The target is the bacterial small ribosomal subunit protein bS6: MRPYELMVLIHPDTEEVKAQVDEISEVIKGLGGEFLKADIWGKRRLAYPVNKQIEGYYALLDFNLEPSKVSEIDRLLKLRDRVLRHLIVRLDEE

The starting binder is a nanobody of 114 residues: QVQLVETGGGLVQPGGSLRLSCTASGFIFSSRSTTWYRQAPGKQRELVAVIYSKTGETNYTDSVRGRFTISRDNTKNMVYLQMNSLKPEDTAVYYCNVRSSDSWGQGTQVTVSS

Predicted starting complex, target first:
Amino acid sequence: MRPYELMVLIHPDTEEVKAQVDEISEVIKGLGGEFLKADIWGKRRLAYPVNKQIEGYYALLDFNLEPSKVSEIDRLLKLRDRVLRHLIVRLDEE
Amino acid sequence: QVQLVETGGGLVQPGGSLRLSCTASGFIFSSRSTTWYRQAPGKQRELVAVIYSKTGETNYTDSVRGRFTISRDNTKNMVYLQMNSLKPEDTAVYYCNVRSSDSWGQGTQVTVSS
């Protein structure tokens, strides 16, 4: 397994941001990943609109996963209504 | 192995300013998000500020927003926390850490007292 960081931008109208983050952590675990930590930051004004939203909640998730499973996480996150943007970064790359 | 060193703490009056620095060995800050944390005596370590690895976007806990600024200097491989308008409730040991690292430095003490 390799270490990853997932940054997600969550829709500002989301009632239960932690629940959205928890669901994402379960997706990671379901793919055989090791979920380590999530940090949820408060609602923040964006420098530029994202899907017509000018604010949103940022969350950062740390996890270990087989590199072959990362495209599946990427696909599943794109299907989630409340996720405006995400970025997956492999932490042991230079 | 990642090793982190925090510097720049000290004693300052309310309303004062300090700049904290985070340096690392065996690690490039531009490749990972870096978070400042703080821990007051008898309390849990709490989030203060983050700078995201790829975008360079920043975020802050509500109690410091507008007063603290996190920044990164990729040429020096350093991360900073500029703390302005300091209040007694900002008194804590401040730590920098990188995402997915279990390694912590000793931190740097910030004391805001008249």

The site lies on the target's strands, at P3, E5, L36, K37, D39, I40, L60 and D62, and on its loops, at W41, G42, R44 and L91. Structures and binding outcomes alike are computer predictions, with nothing measured. Numbering runs sequentially along each chain, without an antibody scheme. Each design is compared with the template, the best binder so far, which at first is the starting nanobody.

Y52M, in the binder's CDR2, is expected to raise affinity for the target. The starting nanobody cannot be placed reliably, whereas this design settles with M52 against the target's M7 and Y58. A flexible, nonpolar methionine may fit this patch more easily than a rigid ring. The design becomes the template.

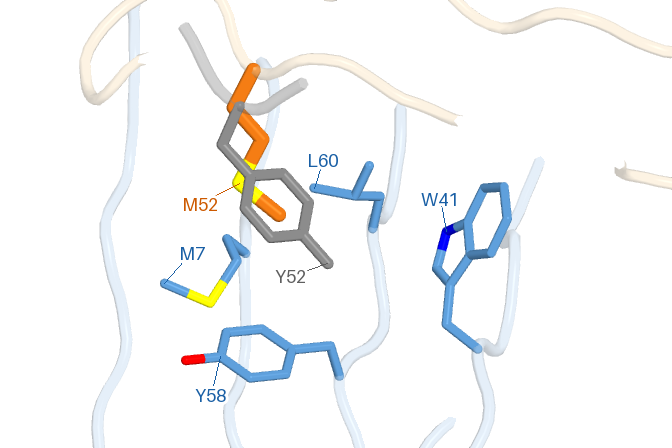
Y52M near target M7, W41, Y58 and L60, with the old side chain gray, the new one orange and target residues blue. The close-ups each come from a single predicted structure, whose polar contacts are dashed; the text follows the consensus of the predictions, so the two can differ.

With S100G and D102N in CDR3, the binder is predicted to be comparable to the template. S100 hydrogen-bonds through its backbone to the target's D62, while G100 only grazes target D62 and L91, and the binder's R99 stops packing against D62. Position 102 makes no lasting contact either way. Neither mutation is kept.

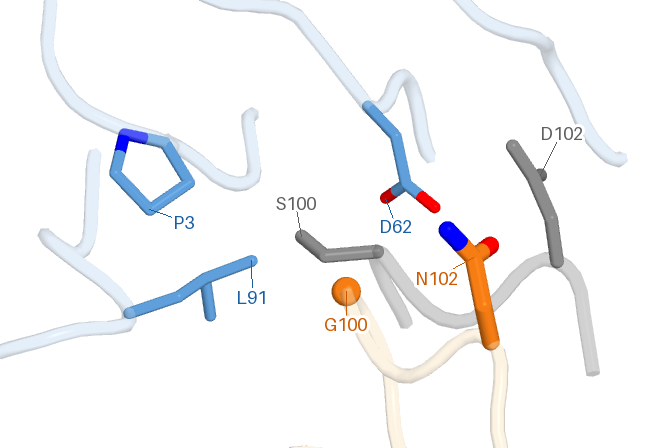
S100G and D102N, with target P3, D62 and L91.

What M52F, T55N and N59R do to predicted binding is weaken it severely. No reliable pose remains for these CDR2 mutations. In the template, M52 rests on target M7 and Y58, N59 rests on target W41 and R44, and T55 has no stable contact. An arginine beside R44 could be repelled, and a ring at 52 could fit poorly, but the effects cannot be separated.

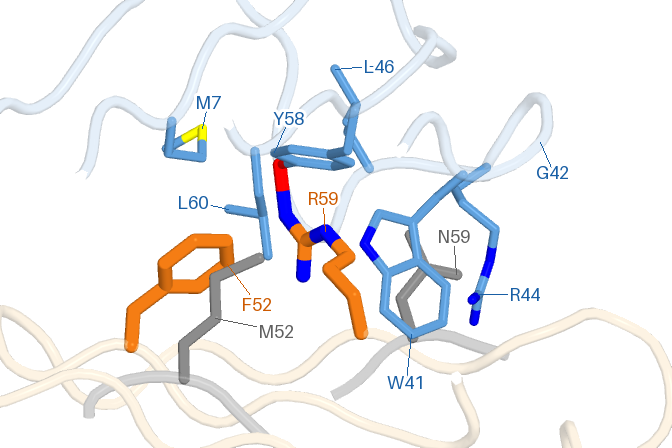
N59R and M52F, with target M7, W41, R44 and Y58 among the residues drawn.

Computed affinity following D102N alone turns out essentially unchanged. Neither aspartate nor asparagine at this CDR3 position holds a contact with the target, so removing the charge seems to matter little here. The template stays.

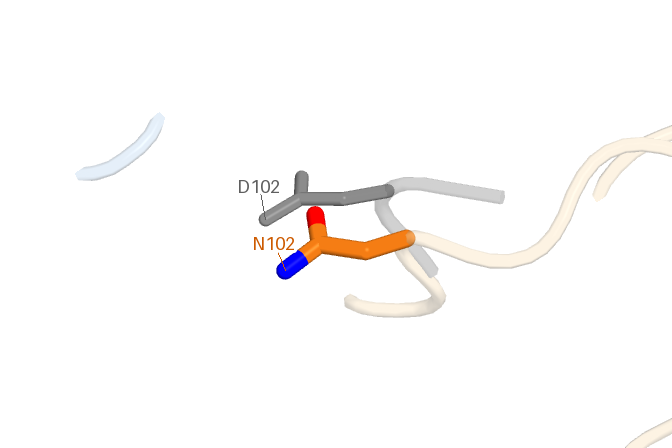
D102N, with no target residue close enough to draw.

The next design carries N59Y and is predicted to bind far more weakly than the template. The small CDR2 amide lies against the target's W41 and R44, and with tyrosine the model finds no dependable pose. This template may be unable to accommodate the larger ring.

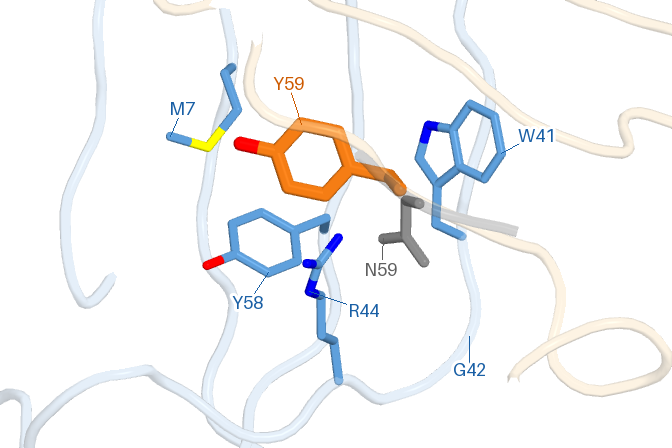
N59Y, with target M7, W41, G42, R44 and Y58.

Our model suggests that R99S, S101T and D102N together enhance recognition of the target. In CDR3, R99 forms salt bridges with the target's E5, D39 and D62 and packs on L60 and D62, but also sits near the positive K37. S99 simply hydrogen-bonds to E5, and positions 101 and 102 remain without stable contacts.

Giving up salt bridges is a surprising way to improve, and the contacts do not fully explain it. Relief of repulsion may contribute, since the binder's R65 also leaves the vicinity of target R44. No single mutation can take the credit, and all three enter the template.

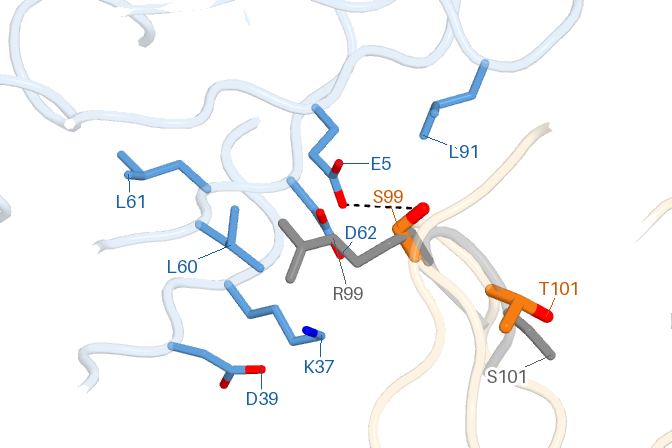
R99S and S101T, with target E5, K37, D39, L60 and D62 among the residues drawn.

S33Y, in CDR1, is expected to lower affinity sharply. The serine hydrogen-bonds to the target's E5, and the tyrosine design has no trustworthy pose. Tyrosine also has a hydroxyl, but carries it on a long, stiff ring that probably cannot take the same position.

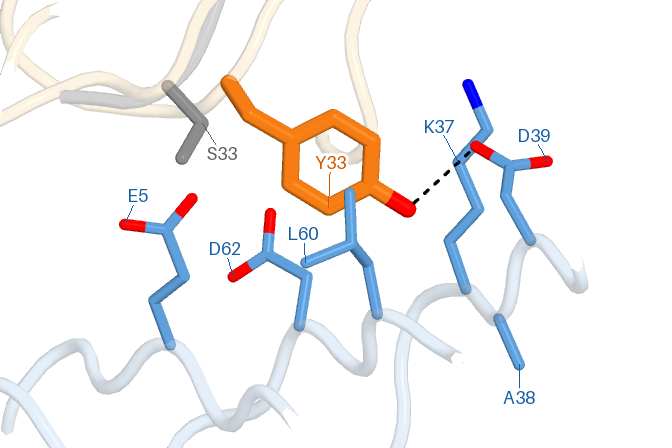
S33Y, with target E5, K37, D39 and D62 among the residues drawn.

The binder with S33P is a much weaker predicted hit than the template. Again the hydrogen bond to target E5 goes, along with any reliable pose. Proline has no donor to offer the carboxylate, and it may also distort the CDR1 backbone. S33 stays.

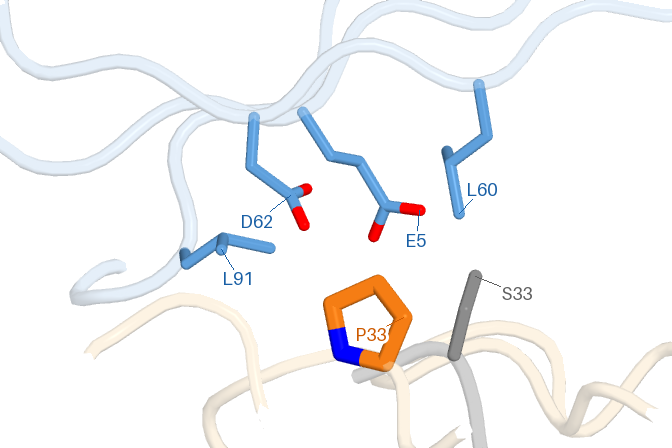
S33P, with target E5, L60, D62 and L91.

What T55Y does to modelled binding is leave it about as it is. The CDR2 threonine has no persistent partner, while tyrosine reaches the target's L87. An added contact at the edge of the site need not bring a gain, and the mutation is not kept.

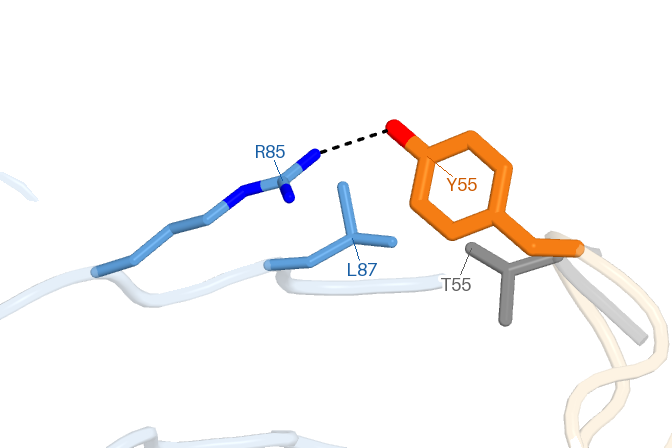
T55Y, with target R85 and L87.

Predicted affinity following S31D and S100I turns out far lower. In the template, S31 of CDR1 brushes the target's L91 and E94, and S100 of CDR3 bonds through its backbone to target D62. The new design cannot be placed with confidence. Aspartate might repel E94, or branched isoleucine might crowd the approach to D62, and either could be responsible.

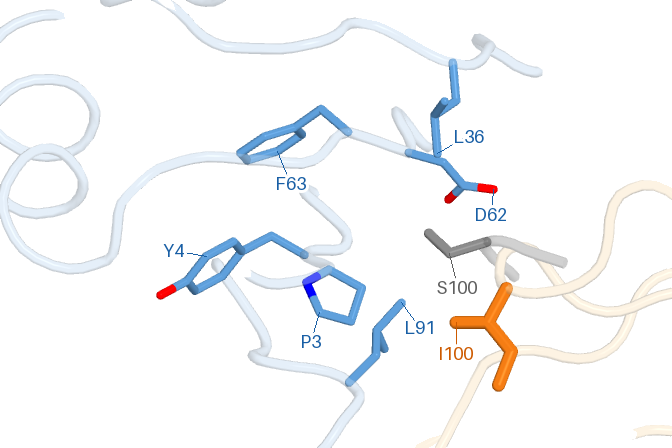
S100I laid onto the earlier design's pose, with target P3, L36, D62 and L91 among the residues drawn.

Evaluated on its own, S100G gives a binder predicted to bind more strongly than the template. Glycine keeps the backbone hydrogen bond to target D62, and the binder's S99 now packs against target E5, although binder R65 returns near target R44. A backbone bond needs no side chain, and removing one may let CDR3 settle more comfortably. The mutation brought no gain in the earlier design that still had R99, so its value seems to depend on its neighbors. G100 joins the template.

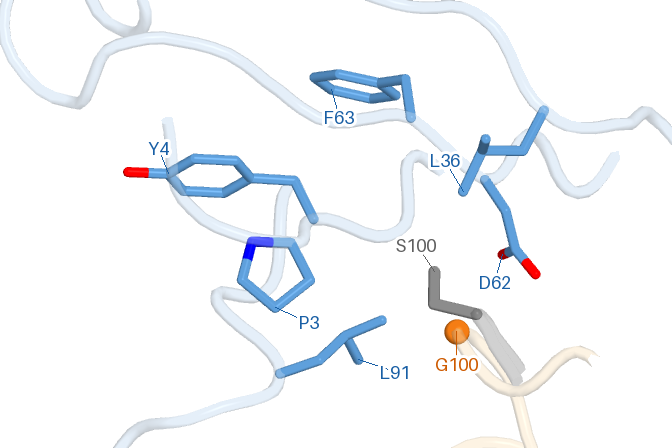
S100G, with target P3, L36, D62 and L91 among the residues drawn.

Our model suggests that N59Y, tried on this updated template, greatly hinders recognition. This time there is a pose to inspect. Tyrosine still packs against the target's W41 and R44, but trades asparagine's hydrogen bond to R44 for one to the W41 backbone, and the binder's M52 loses touch with target Y58. The ring may disturb how CDR2 sits in this arrangement. N59 stays.

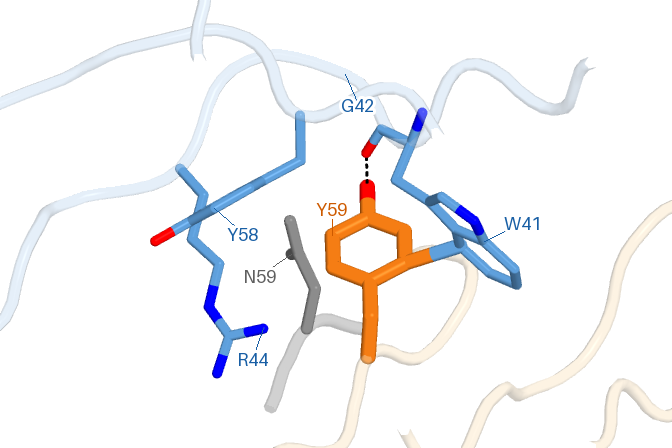
N59Y, with target W41, G42, R44 and Y58.

S33R in the binder is expected to raise affinity. Where serine offers a hydrogen bond to the target's E5, arginine forms salt bridges with E5 and D62 and packs against L60, at the price of lying near K37. Its long, flexible chain and positive tip seem to suit these acids as tyrosine and proline do not.

The pose also shifts. The binder's V98 and T101 gain backbone hydrogen bonds to target K37, while its M52 leaves target Y58 and its K54 leaves target L87 and V89. This design becomes the template.

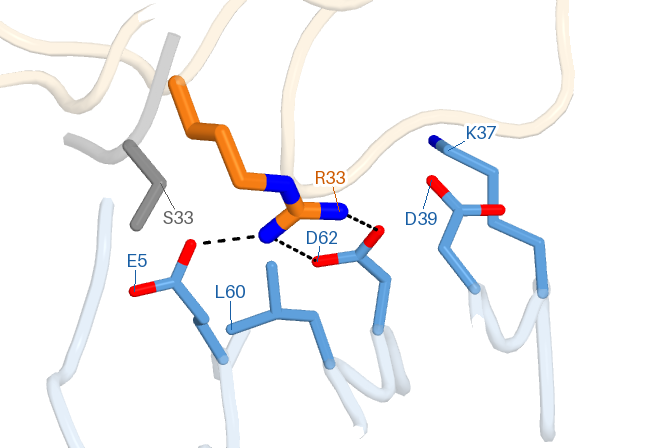
S33R, with target E5, K37, D39, L60 and D62.

With R32H and R33S in CDR1, the binder is a weaker predicted hit than the template. H32 keeps the packing on target L91 and adds a hydrogen bond to its backbone, but S33 replaces the salt bridges with a hydrogen bond to target E5. The pose moves again: binder Y37 bonds to target K37 and binder S53 and S99 to target E5, while binder V98 and T101 lose their backbone bonds to K37. Given the previous design, losing R33 is the likely cause, though histidine's share is unknown.

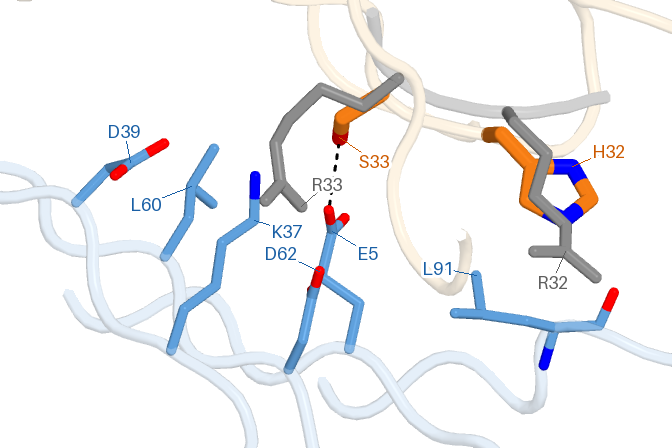
R33S and R32H, with target E5, D39, D62 and L91 among the residues drawn.

What R32N does to predicted binding is weaken it. The binder's R32 lies against the target's L91, whereas the shorter asparagine has no lasting contact. Binder R33 is no longer close to target K37, but this does not make up the loss. Arginine probably serves at 32 through its reach and packing surface, and it stays.

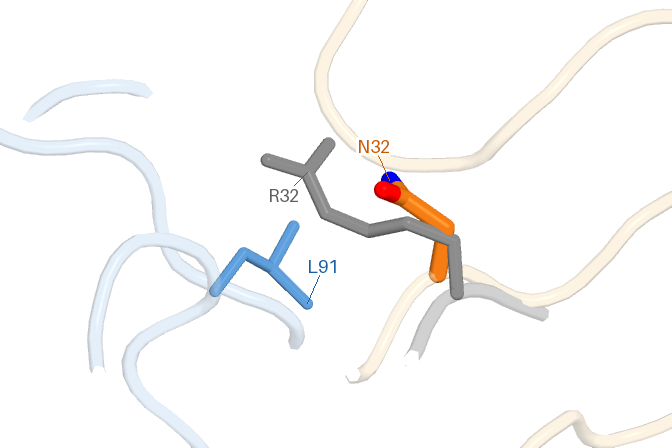
R32N, with target L91.

Computed affinity following E57V and N59Y turns out higher. In CDR2, E57 has no stable contact, while V57 lightly touches the target's W41. Y59 packs against W41, as N59 does, and adds a hydrogen bond to the backbone of target G42. The binder's M52 now meets W41 too, and its T35 packs against and bonds to target D39, although binder L47 leaves W41 and binder S99 leaves target L91.

N59Y alone fared very poorly on earlier templates. Valine may help it fit, or the pose adopted with R33 may, since N59 no longer has a bond to target R44 to lose. Both mutations are carried forward.

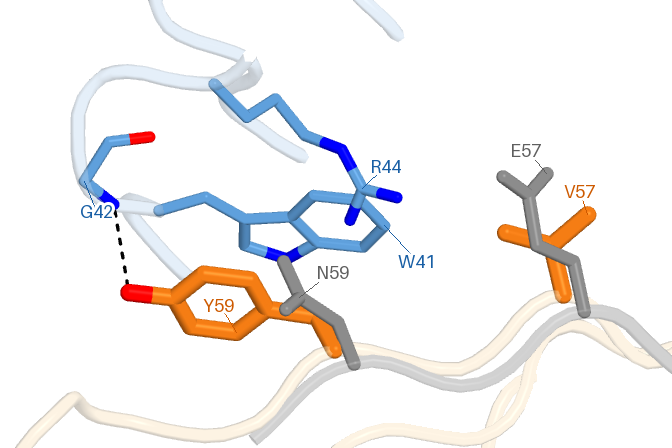
N59Y and E57V, with target W41, G42 and R44.

A design with R33Q is predicted to bind far more weakly than the template. Here the binder's R33 forms salt bridges with target E5, D39 and D62 and packs against L60. Glutamine is fairly long and polar but uncharged, and no reliable pose survives, which suggests that this arrangement depends on the positive charge.

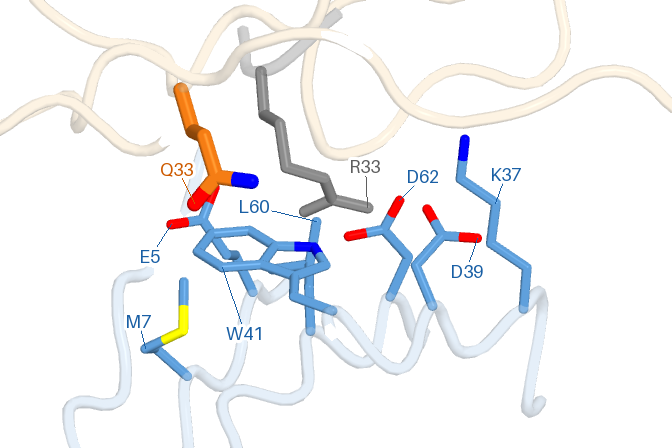
R33Q, with target E5, D39, L60 and D62 among the residues drawn.

Our model suggests that V50Y strongly hinders recognition. The compact CDR2 valine packs against the target's W41, and with tyrosine the binder cannot be placed reliably. There is probably too little room for another ring beside the tryptophan. V50 stays.

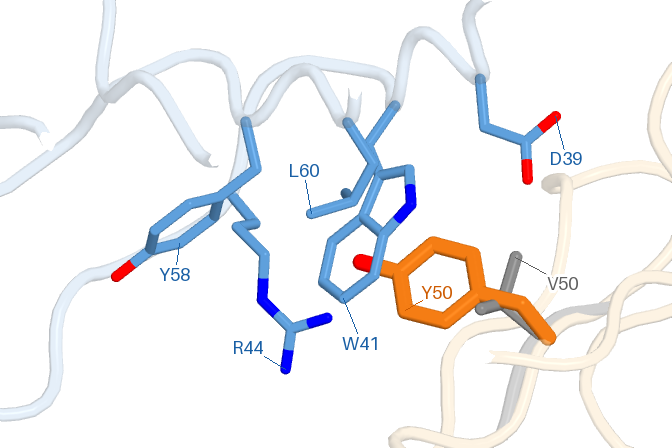
V50Y laid onto the earlier design's pose, with target D39, W41, R44, Y58 and L60.

The best design overall carries S33R, Y52M, E57V, N59Y, R99S, S100G, S101T and D102N. It has a confidently modelled interface and is predicted to bind far better than the starting nanobody.

Its sequence is: QVQLVETGGGLVQPGGSLRLSCTASGFIFSSRRTTWYRQAPGKQRELVAVIMSKTGVTYYTDSVRGRFTISRDNTKNMVYLQMNSLKPEDTAVYYCNVSGTNSWGQGTQVTVSS

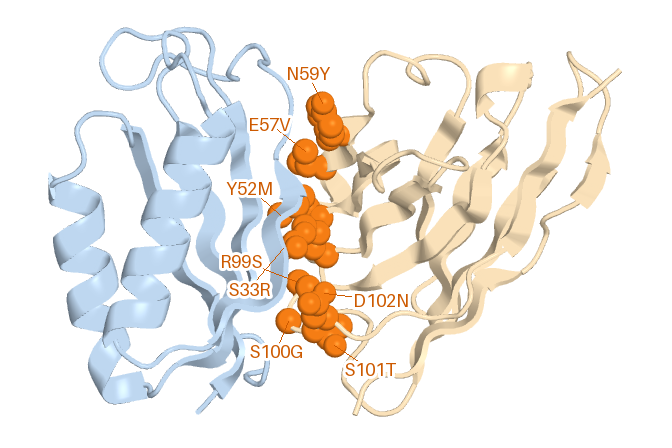
The whole final complex, with the target pale blue, the binder pale orange and side chains that differ from the start as orange spheres.

Against this target, the predictions favor a long, positive side chain at binder position 33, reaching the acidic E5, D39 and D62, with binder T35 and Y37 also hydrogen-bonding to D39. Around the target's W41, they favor compact valine at 50, flexible methionine at 52 and, in the company of R33 and V57, tyrosine at 59. The binder's R32 supplies the reach to target L91.

Backbone bonds carry much of the rest, linking binder T58 to target R44, binder V98 and T101 to target K37, and binder G100 to target D62, where glycine is preferred in the final CDR3. Binder N102 ends up packing on target L36 and bonding to its backbone. The predictions argue against tyrosine, proline or glutamine at 33, asparagine at 32, tyrosine at 50, and tyrosine at 59 without its accompanying mutations.